Minibinder mutations against an Endozoicomonas nucleotidyltransferase domain protein

The target is a nucleotidyltransferase domain-containing protein from unclassified Endozoicomonas.

Target sequence: MFGPPEATLQQIIACLSAFTEISQAAIFGSRAIGTYRAGSDVDIVIWLTTDNPHTVARIAAALDELPTAYLFDLVDYGTITHEPLKAHIDDKAKPLILER

Starting binder: PSYEEMRREIKLRAKALQKLLVKLYDLVSDSEEMKAIINEIVAELQKQDPDFNIVVRLVRELIEKSGGASEEAKEIIKELLEIAQ

Modelled complex:
């Protein structure tokens, strides 16, 4: 099983699902490819309908309020300039199925 | 402190600043100039390796532009400077 524990995954999904600005979300980085260590950060990428830094900050703050031991690294796909990161996400990221 | 502890402390500081910036943005919603500066700070904080000297400079710009802001907004800007320094 890739990614955080199931209970944490459900908390992440519920949190992100509250934001209609998010069209798509995924887990990437070490937790997507199975190389993570216990306690590693959870890397999340989001696709937004509009790439506004304030919107990204609101979502990151909501994730940080979740009652979990994990730190979250939130990335806006639409603003990535680092091509190897973009390629990693395109190839390896594990989608999160958001609730509407 | 170890390298990993320093990186964690930097990350937590960036998160504390970001939380305040979200609140500040709402308090100055009628100032496009202040919102633009807030978004520049947020974008810097969202980098893998934020430069806190840039953050401090931008917070000082917020102070310079804050003359018409509410007392609550001014207190948040002061707190931003204290955390960023």
């Amino acid at each position: 099983m890739f990614g955080p524990p199931e209970a944490t995954l459900q908390q992440i999904i519920a949190c992100l699902s509250a934001f209609t600005e998010i069209s798509q979300a995924a887990i990437f980085g070490s937790r997507a490819i199975g190389t993570y260590r216990a306690g590693s950060d959870v890397d999340i990428v989001i696709w937004l309908t509009t790439d506004n830094p304030h919107t990204v900050a609101r979502i990151a703050a909501a994730l940080d309020e979740l009652p979990t031991a994990y730190l979250f690294d939130l990335v806006d796909y639409g603003t990535i300039t680092h091509e190897p990161l973009k390629a990693h996400i395109d190839d390896k990221a594990k989608p999160l199925i958001l609730e509407r | 402190p170890s390298y990993e502890e320093m990186r964690r402390e930097i990350k937590l500081r960036a998160k504390a600043l970001q939380k305040l910036l979200v609140k500040l943005y709402d308090l100055v919603s009628d100032s496009e100039e202040m919102k633009a500066i807030i978004n520049e700070i947020v974008a810097e904080l969202q980098k893998q390796d934020p430069d806190f000297n840039i953050v401090v400079r931008l917070v000082r710009e917020l102070i310079e532009k804050s003359g018409g802001a509410s007392e609550e907004a001014k207190e948040i800007i002061k707190e931003l400077l204290e955390i960023a320094q």

All structures are computer models, and all binding effects are predicted from them rather than measured.

The starting binder is the initial reference, the running best on which each variant is built. K15E+Q18D+Y25L is written here as K15→E+Q18→D+Y25→L, and it alters binder helix 1. K15 forms a salt bridge with target D64, lies against target L71 and hydrogen-bonds to the target F72 backbone, while Q18 and Y25 touch target A57 and H54, respectively. Predicted affinity decreases sharply, and no reliable complex emerges. A glutamate facing D64 probably repels it, though any of the mutations could contribute.

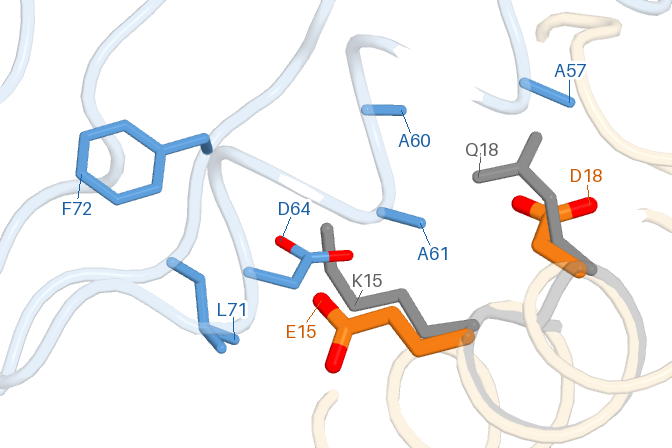
K15→E and Q18→D overlaid on the reference pose near target A57, D64, L71 and F72, with old side chains gray, new ones orange and target residues blue. Here and below, any dashes link polar atoms that lie close in one sampled model; the text counts only contacts that most of the models share.

In R8→I+V22→Q+N39→I, the original R8 touches target L71, and V22 rests against target A57 and R58. N39, on binder helix 2, meets target P53 and hydrogen-bonds to the target H54 backbone. The variant underperforms badly in silico and has no dependable placement. Isoleucine cannot form that side-chain hydrogen bond, and glutamine may be too long and polar for valine's site.

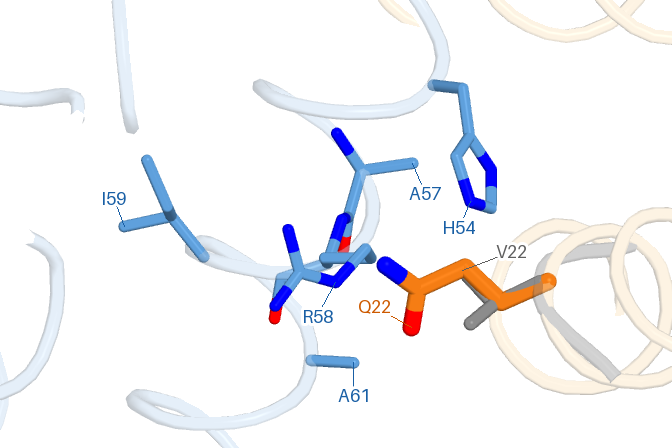
V22→Q overlaid on the reference pose near target H54, A57 and R58.

R8→E+N39→D+V42→I changes binder R8 and N39 again, along with V42, which sits against target P53 and A57. The predicted effect is strongly negative, with the binding mode unresolved. Added negative charge may suit this partly acidic surface poorly, and isoleucine may crowd the target helix.

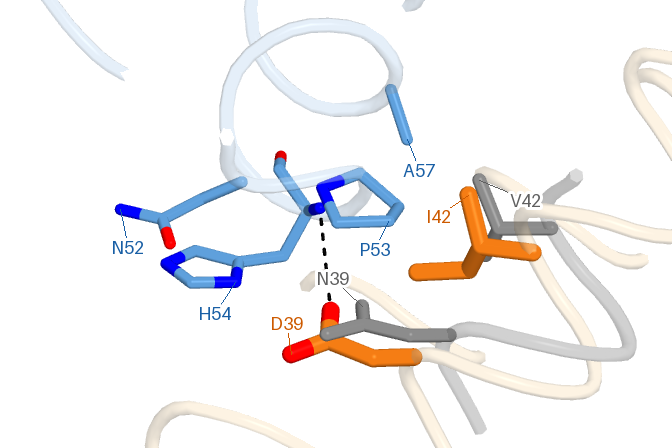
N39→D and V42→I beside target N52, P53, H54 and A57.

R8→K+Q46→R replaces binder residues that touch target L71 and V56, respectively. It is predicted to weaken binding. Both contacts persist, and new hydrogen bonds join binder R46 to the target L74 backbone and binder N39 to target N52, but binder K11 stops leaning on L71. The added bonds apparently fail to offset a poorer fit, and the reference stays.

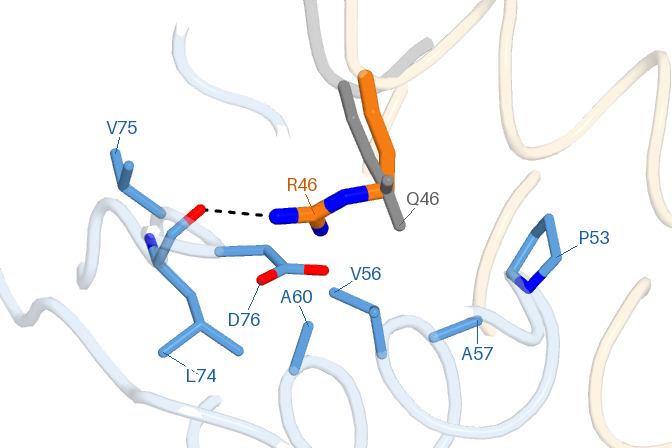
Q46→R near target V56, L74, V75 and D76.

K15→W+K19→E changes the binder lysines that pair with target D64 and E65. Predicted affinity falls steeply. The model cannot place this variant reliably, plausibly because both salt bridges are removed and an acid would now face E65.

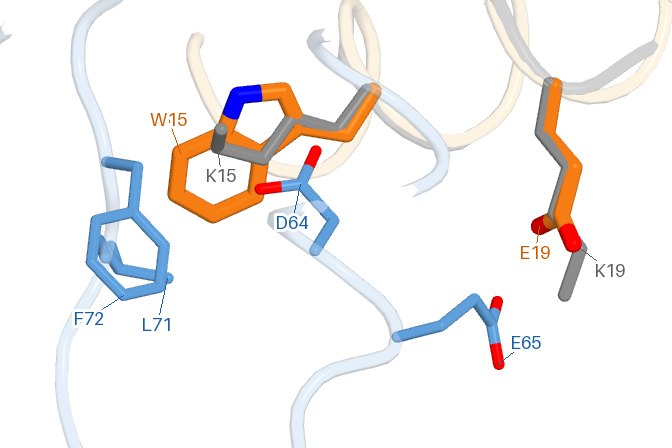
K15→W and K19→E overlaid on the reference pose near target D64, E65, L71 and F72.

L12→M+D26→A alters two helix 1 residues: L12 lies against target L71, and D26 only grazes target H54. The predicted effect is large and negative, leaving no trustworthy interface. Methionine may fit L71 less snugly, but these modest contacts do not explain so large a loss.

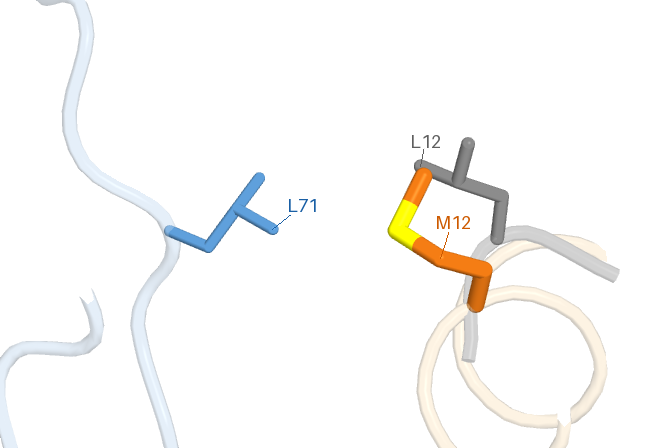
L12→M beside target L71.

K11→M+K19→D replaces the binder's partner for target E65 together with K11, which bridges target D41 and D73 and touches target L71. The pair is predicted to weaken binding greatly, and the bound arrangement is uncertain. Lost charge complementarity is the likely cause.

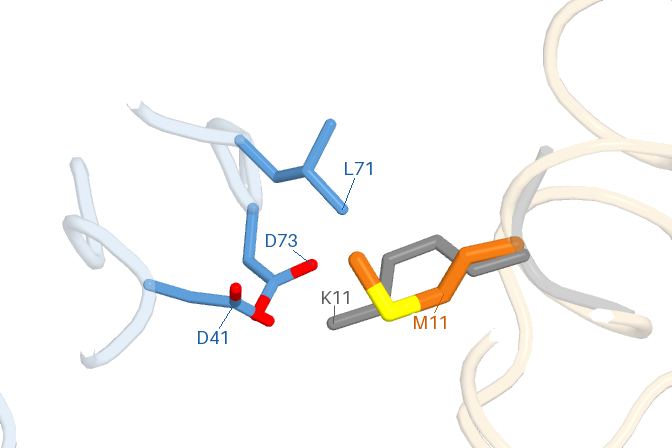
K11→M overlaid on the reference pose near target D41, L71 and D73.

K15→G+Y25→L+Q46→L changes the binder lysine at target D64 and the residues touching target H54 and V56. It underperforms by a wide margin in silico, with no settled pose. Glycine removes the whole K15 side chain and may loosen the helix, although its share cannot be separated from that of the leucines.

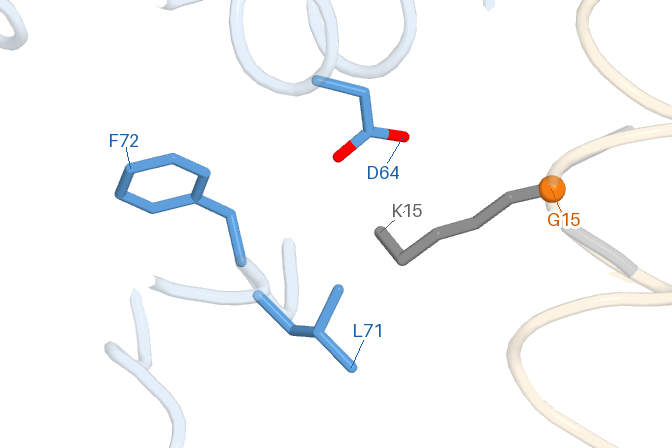
K15→G overlaid on the reference pose near target D64, L71 and F72.

D26→W+N39→D+V42→I combines a binder position at the edge of target H54 with two that contact target P53. Predicted affinity drops heavily, and no contacts can be assigned with confidence. This second loss with N39→D+V42→I casts suspicion on that pair without isolating either mutation.

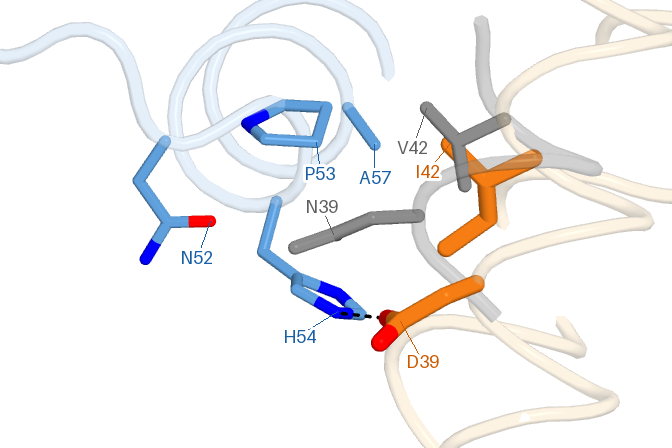
V42→I and N39→D near target N52, P53, H54 and A57.

R8→Q+Q18→M swaps side chains that rest on target L71 and A57. Binding is predicted to weaken severely, and the binder finds no clear position. Losing a positive charge or the amide at binder position 18 could be responsible.

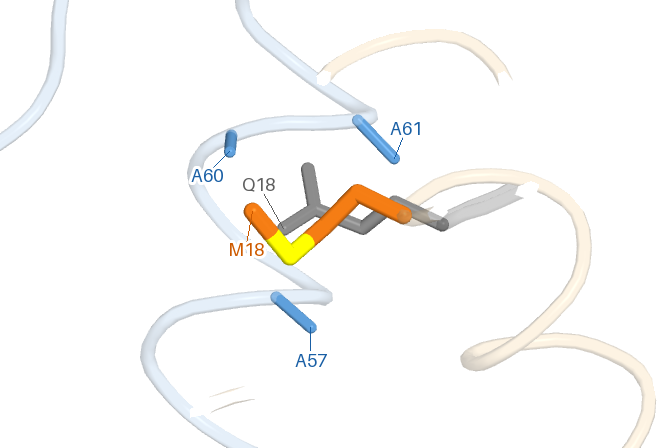
Q18→M beside target A57, A60 and A61.

In E9→P+V42→A+Q46→M, binder E9 has no lasting target contact, while V42 and Q46 together cover target P53, V56 and A57. The predicted effect is strongly negative, and the complex is poorly defined. Proline may disrupt helix 1 beside binder R8, K11 and L12, so the result says little about the other two mutations.

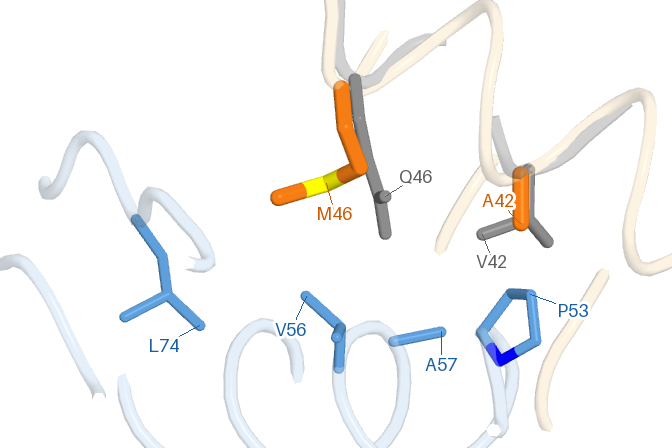
Q46→M and V42→A near target P53, V56, A57 and L74.

E9→R+N39→Q changes that same noncontacting glutamate and the binder asparagine bonded to the target H54 backbone. The variant falls far short of the reference in silico and yields no credible pose. Glutamine's extra methylene may misplace the amide, though an effect of the charge reversal cannot be excluded.

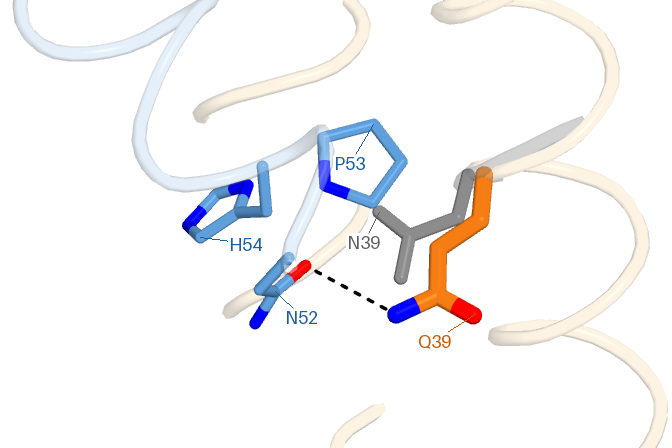
N39→Q beside target N52, P53 and H54.

P1→Q+I37→T+V42→A alters two binder residues without stable target contacts, plus the valine against target P53 and A57. Predicted affinity increases, and this variant becomes the reference. Binder A42 keeps only the P53 contact, and binder A43 and Q46 now reach that proline too, while binder K11 loses its packing against target L71. The smaller side chain probably lets helix 2 settle closer, but the accompanying mutations may also contribute.

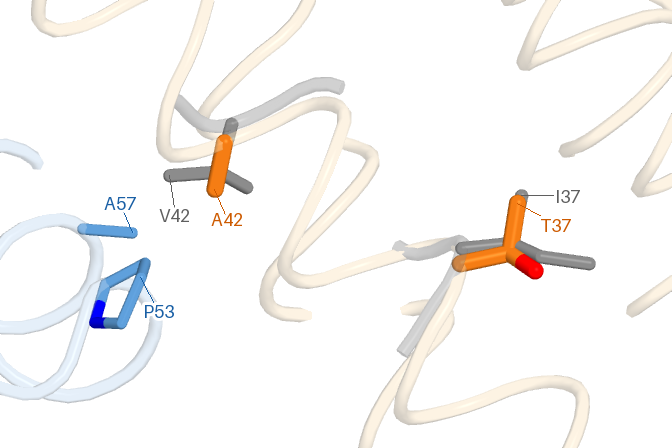
V42→A and I37→T with target P53 and A57.

I41→V+R57→K+R60→K makes conservative changes on binder helices 2 and 3, at positions that do not steadily engage the target. Predicted affinity is essentially unchanged, and the mutations are not kept. The replacements form no stable target contacts either, which probably explains the neutral result.

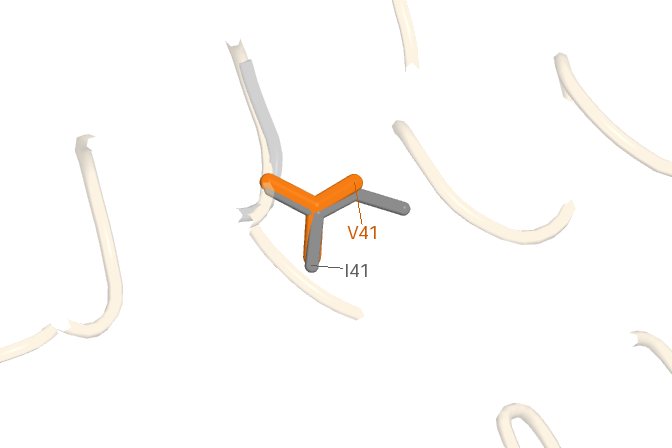
I41→V, with no target residue near enough to draw.

R8→V+K11→N+D26→Y replaces the binder arginine on target L71, the lysine between target D41 and D73, and the aspartate skimming target H54. Predicted affinity decreases greatly, with no reliable docking. Asparagine is short and neutral, so losing the K11 salt bridges is a likely contributor.

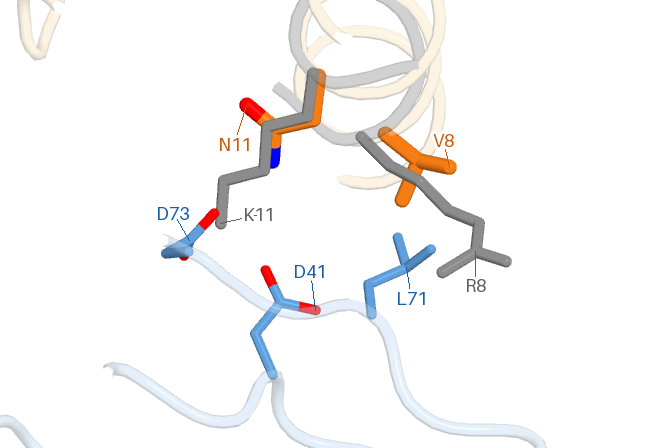
K11→N and R8→V overlaid on the reference pose near target D41, L71 and D73.

Q18→N+S29→P shortens the binder side chain resting on target A57 and changes a loop serine with no regular target contact. The variant is predicted to strengthen binding and becomes the reference. N18 still touches A57 and adds a hydrogen bond to its backbone, while P29 stays out of the interface. A better-placed amide, a stiffer loop or both could account for the gain.

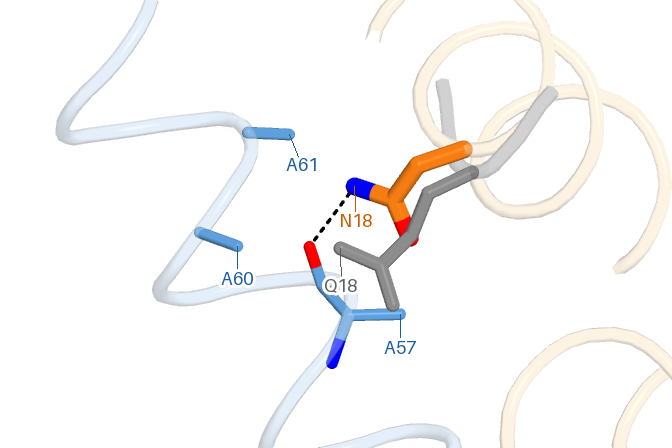
Q18→N beside target A57, A60 and A61.

The best design overall carries P1→Q+Q18→N+S29→P+I37→T+V42→A. It far outperforms the starting binder in silico, and its interface is modelled with confidence.

Final binder: QSYEEMRREIKLRAKALNKLLVKLYDLVPDSEEMKATINEIAAELQKQDPDFNIVVRLVRELIEKSGGASEEAKEIIKELLEIAQ

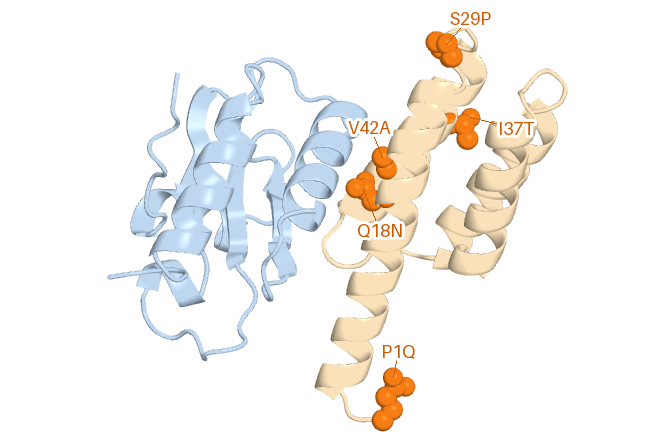
The final complex, with the target pale blue, the binder pale orange and side chains that differ from the start as orange spheres.

The predictions favor a binder whose helix 1 offers positive charges to the target's acids: K11 to D41 and D73, K15 to D64, and K19 to E65. Binder L12 and the long side chains of R8, K11 and K15 gather around target L71. Farther along, compact V22 sits on target A57 and R58, and aromatic Y25 meets target H54.

Near target P53 and A57, the models lean toward short side chains. Asparagine at binder position 18 bonds to the A57 backbone, and binder N39, A42 and A43 fit around P53. Binder Q46 touches target P53 and V56 and, in the final model, hydrogen-bonds to the P53 backbone.

The predictions disfavor removing or reversing the interface's positive charges, adding bulk at binder positions 18, 22, 39 or 42, and placing proline within helix 1. Because every variant combines mutations, these preferences for individual positions remain inferences.